Designing a minibinder for UlaG

The target is the bacterial L-ascorbate metabolism protein UlaG.

Target sequence: MRYTNQDGSQRSFPLKHVLRRQTGWHGERQPRSGRTGIPVPVVHNDGADLHQYQHDTLTWIGHSSFLLQLGGLNMLIDPVMSSSLGGVVPRNVAPGLSWSALPKKIDVVMITHNHRDHMDVPTLKKLGPHPLYLVPHGMRHWFLKNGFPQVQELEWWQQTQVGNAIMTFVPAQHWSRRGLMDMNTSWWGGFVMEHDGFRLYHAGDTAWFEGFRDIGRRCGPIDVAMLPIGAYAPRWFMRHQHMDPDDALKAFVALEAKLFVAMHWGTFKLTDEPLNEPPIRLRDLWHKLQLPQGRLAIPAIGQTLEFPRLDLSMALSAE

Starting binder sequence: MLFDFVLKRNGKKYLVELYRTVNAKNGKEQIAVVVFEGDKPKPYVFDGDATLAEVLEKLLEKLR

All structures and binding effects here are computed predictions that would need testing in the laboratory.

1. Is A to D at binder position 24, a loop residue resting against target P90, a good idea or a bad idea? A bad idea: predicted binding drops, and the starting design remains the running best. The mutant cannot be placed reliably on the target, so its contacts are unknown. A charged group may be a poor neighbor for the nonpolar proline ring.

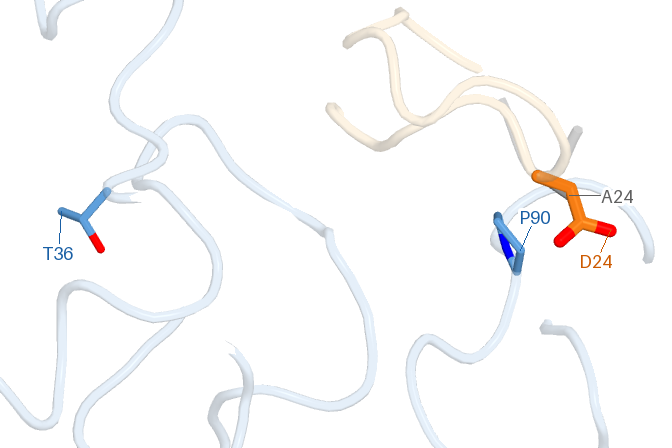
A to D at position 24 near target T36 and P90, with the old side chain gray, the new one orange and target residues blue. Dashes in these pictures mark polar contacts in a single prediction; the text goes by what most predictions agree on, which may be fewer bonds.

2. Good or bad for binding: R to S at position 20? This second-strand arginine touches target W25, R29 and T271, forms a salt bridge with D272, and pairs its backbone with L270 and T271. Good, the prediction says, and the mutant becomes the running best. Serine keeps the backbone pairing and hydrogen-bonds to target D272. The gain may come from removing a positive charge beside target R29, though contacts also shift elsewhere, away from target W25 and L15 and toward R21 and Q22.

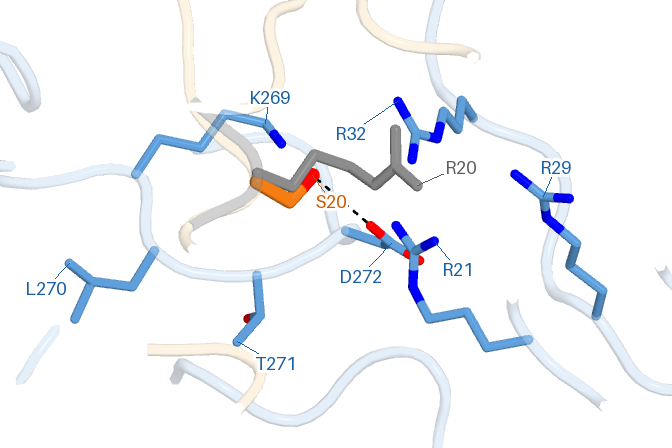
R to S at position 20, with target R29, L270, T271 and D272.

3. Is the mutant with K to E at position 28 and V to A at position 33 worse at binding than the running best? Neither original residue, both in the third strand, keeps steady contact with the target. No, it is predicted to be better, and both mutations carry forward. The new side chains make no lasting contact either, although binder T51 now meets target Q22. Glutamate might suit the positive charge around target R32, but the contacts do not explain the gain or single out either mutation.

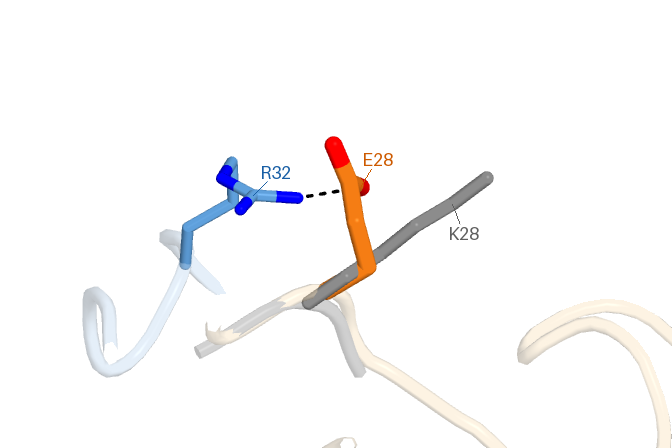
K to E at position 28, with target R32.

4. What about N to Y at position 26, a loop residue that only grazes target T36: good idea or bad? Neither, really. Predicted binding holds steady, and the running best stays. Tyrosine finds no stable partner, and a new salt bridge from binder D49 to target R32 brings no evident benefit.

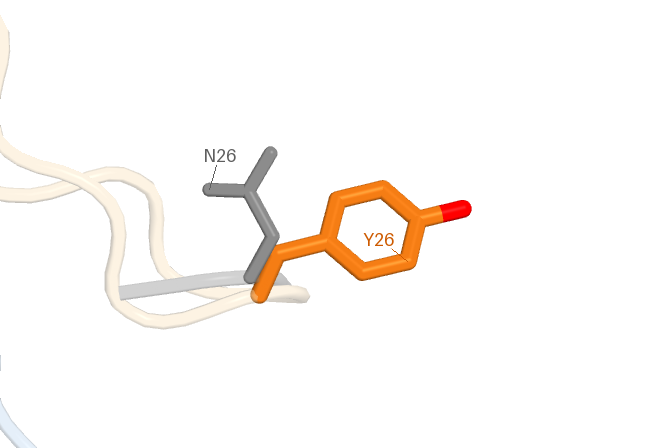
N to Y at position 26, with no target residue near enough to show.

5. Good or bad for binding: F to W at position 36 with L to I at position 52? In the third strand, binder F36 lies against target R116; in the helix, binder L52 touches target Q22 and makes a backbone hydrogen bond to it. Good: predicted affinity rises, making this the running best. Tryptophan spans target G86 and R116, while isoleucine touches Q22 without the hydrogen bond. Binder D39 gains salt bridges to target R116 and R178 and contact with V121, while binder E17 and T51 lose some packing. The larger ring may help seat the nearby D39 loop, but neither mutation is tested alone.

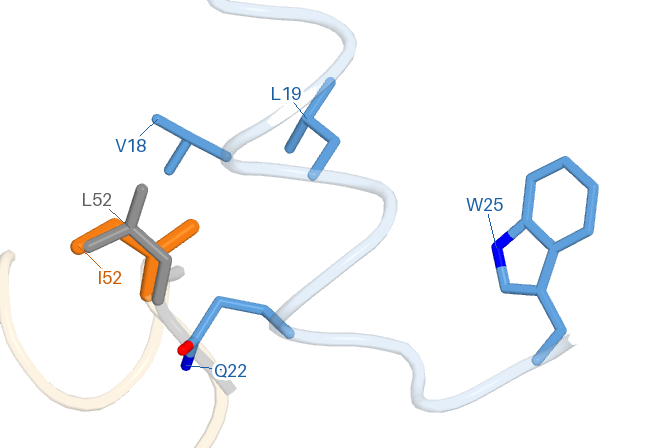
L to I at position 52, with target V18, L19, Q22 and W25.

6. Is the mutant with Y to M at position 19 and I to W at position 31 worse than the running best? Binder Y19, in the second strand, sits against target V89 and L270; binder I31, in the third, brushes target R21 and R29. Yes, its computed binding is worse, so it is dropped. Methionine keeps tyrosine's partners and tryptophan leans on target R21, but binder E17 loses its salt bridge to target R116, and binder M1 and L2 leave target W175 and T271. Together, the altered shapes may shift how the sheet sits.

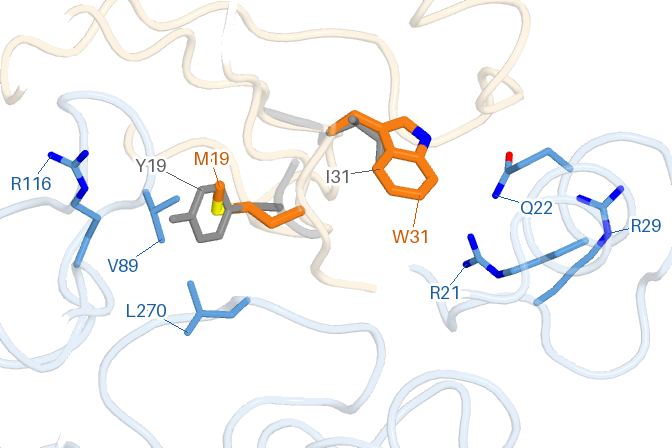
Y to M at position 19 and I to W at position 31, with target R21, R29, V89 and L270.

7. Is D to E at position 49, a loop residue just within reach of target R29, a good idea or a bad one? Neither: modelled binding is about the same, and aspartate stays. The longer glutamate forms salt bridges with target R29 and R32. Their attraction may be offset by the cost of shedding water and immobilizing flexible side chains.

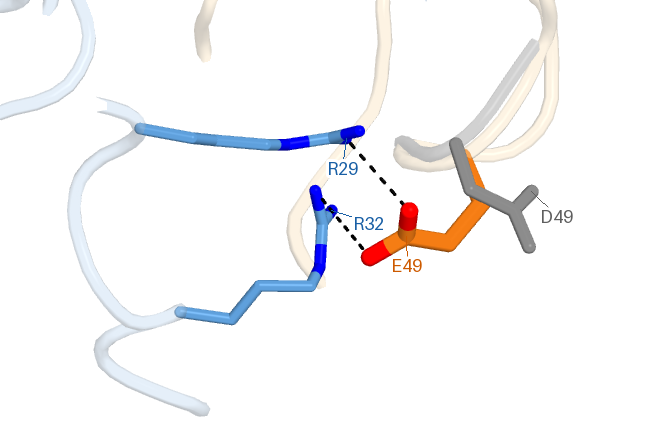
D to E at position 49, with target R29 and R32.

8. Good or bad for binding: I to T at position 52, where the helix meets target Q22? Neither good nor bad in the prediction, so the running best keeps isoleucine. Threonine also touches Q22, suggesting that a smaller, more polar side chain is enough here.

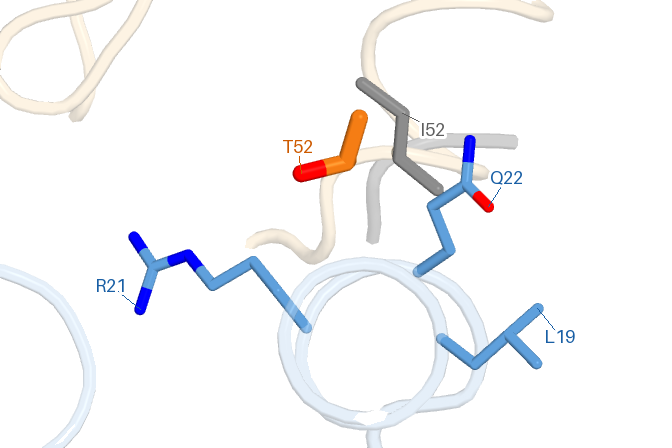
I to T at position 52, with target L19, R21 and Q22.

9. Is the mutant with N to T at position 26, where the loop now skims target G34 and R35, worse than the running best? No, it is predicted to be equivalent, and asparagine stays. Like tyrosine earlier, threonine makes no persistent contact, so this position probably contributes little.

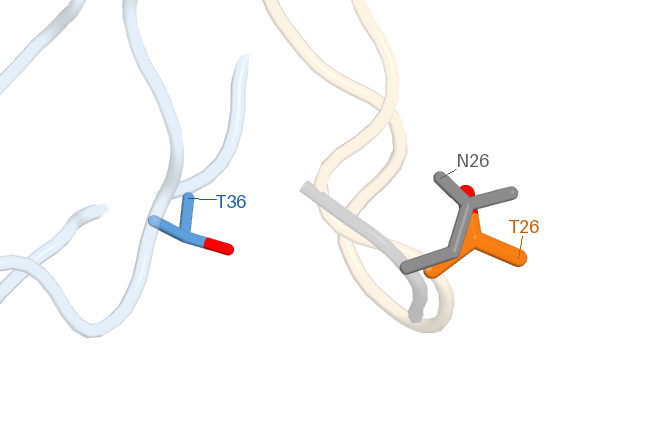
N to T at position 26, with target T36.

10. Good idea or bad idea: D to Q at position 4 with D to S at position 39? Binder D4, in the first strand, forms salt bridges with target R11 and R177 and touches W175. Binder D39, in a loop, pairs with target R116 and R178 and touches V121. Bad idea; predicted binding falls, and both aspartates stay. Glutamine touches target F13 and W175 and hydrogen-bonds to R177, while serine has no steady partner. Losing charge pairing with these arginines is the likely cause, though each mutation's share is unknown.

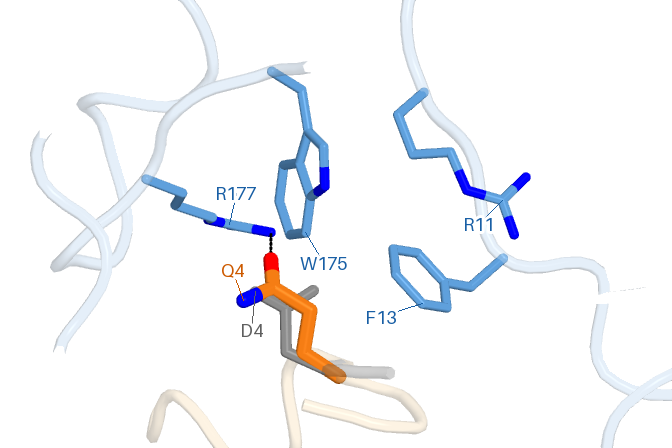
D to Q at position 4, with target R11, F13, W175 and R177.

11. Good or bad for binding: F to G at position 3, a first-strand residue nestled against target F13, V18 and F237? Bad, by the prediction, so phenylalanine stays. Glycine only brushes target R11 and F13. Removing the ring probably uncovers a hydrophobic patch, and glycine's flexibility may also loosen the strand.

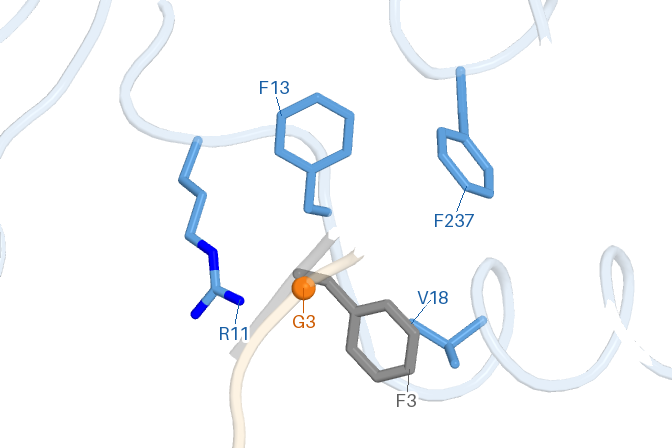
F to G at position 3, with target R11, F13, V18 and F237.

12. Is the mutant with L to G at position 15 and D to L at position 39 worse than the running best? Binder L15, in the second strand, lies along target R177, R178 and G179, while binder D39 pairs with target R116 and R178 beside V121. Yes, it is predicted to be far worse and is discarded. Glycine scarcely reaches target R177 and L180, and the new leucine holds no contact. Binder W36 also trades target G86 and R116 for R178 and G179. The combined loss of packing and salt bridges probably disrupts this whole region.

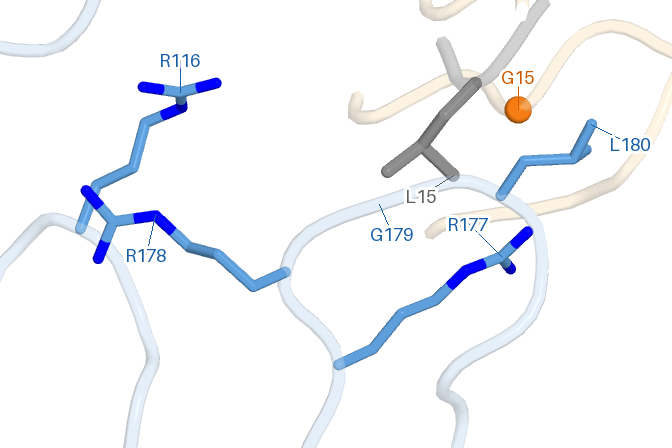
L to G at position 15, with target R116, R177, R178, G179 and L180.

13. Is K to Y at position 25 with E to D at position 28 a good idea or a bad one? Neither the loop lysine nor the strand glutamate has a steady target partner. Neither good nor bad: expected affinity holds level, and the running best stands. Tyrosine grazes target R35, and aspartate meets target R32 as binder E29 moves from R32 to target Q30. This may simply exchange similar contacts.

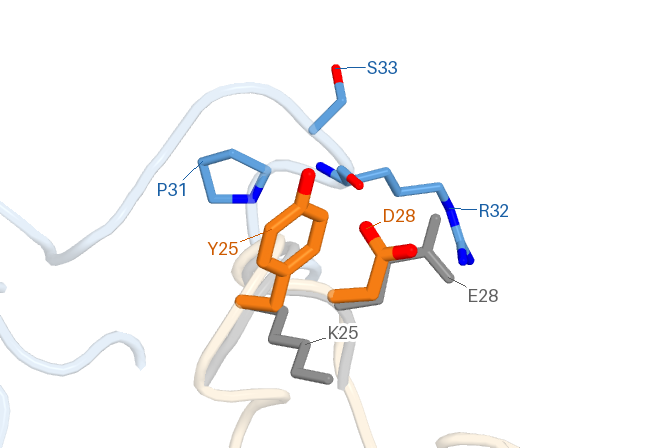
K to Y at position 25 and E to D at position 28, with target P31, R32 and S33.

14. Good or bad for binding: K to W at position 13 with E to H at position 28? Binder K13, in the second strand, rests on target L180, while binder E28 has no lasting contact. Neither, as predicted binding is much the same, and the mutations are not kept. Tryptophan also rests on L180, and histidine stays unengaged. Lysine's hydrocarbon stem may already supply enough packing, and position 28 does not appear to need a negative charge.

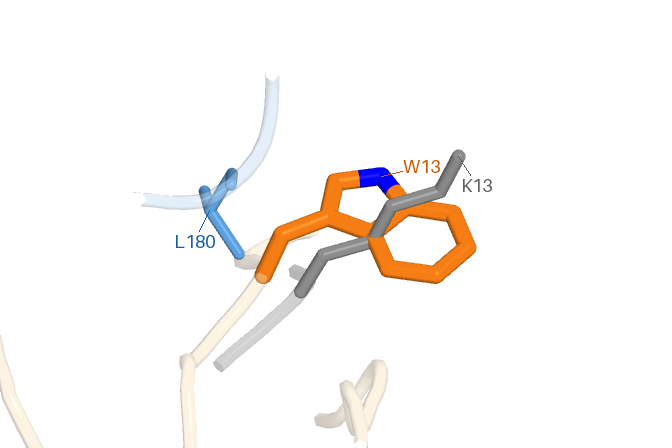
K to W at position 13, with target L180.

The best design overall is mutant 5, predicted to bind far better than the start, with a confidently modelled interface. It carries R to S at position 20, K to E at 28, V to A at 33, F to W at 36 and L to I at 52.

Final binder sequence: MLFDFVLKRNGKKYLVELYSTVNAKNGEEQIAAVVWEGDKPKPYVFDGDATIAEVLEKLLEKLR

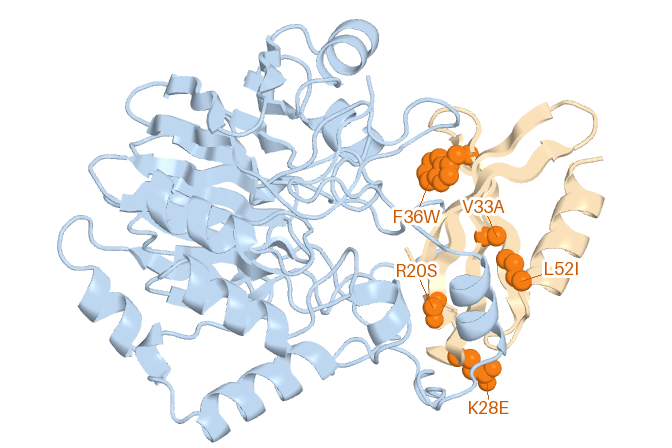
The final complex, with the target pale blue, the binder pale orange and side chains that differ from the start as orange spheres.

Against UlaG, the predictions favor a binder that complements the target's arginines and covers its nonpolar patches. That means aspartates at binder positions 4 and 39, facing target R11, R177, R116 and R178, and a small hydrogen-bonding residue at position 20, where the backbone pairs with target L270 and T271. They also favor a large hydrophobic residue such as phenylalanine at position 3. Binder L15, Y19 and W36 appear to supply useful packing, though that evidence comes from paired mutations.

The predictions disfavor arginine at position 20, aspartate at 24, glycine in place of strand packing residues, and methionine at 19 combined with tryptophan at 31. In the final design, binder positions 13, 25, 26, 28, 49 and 52 tolerate the substitutions tried without predicted gain, even when new salt bridges form.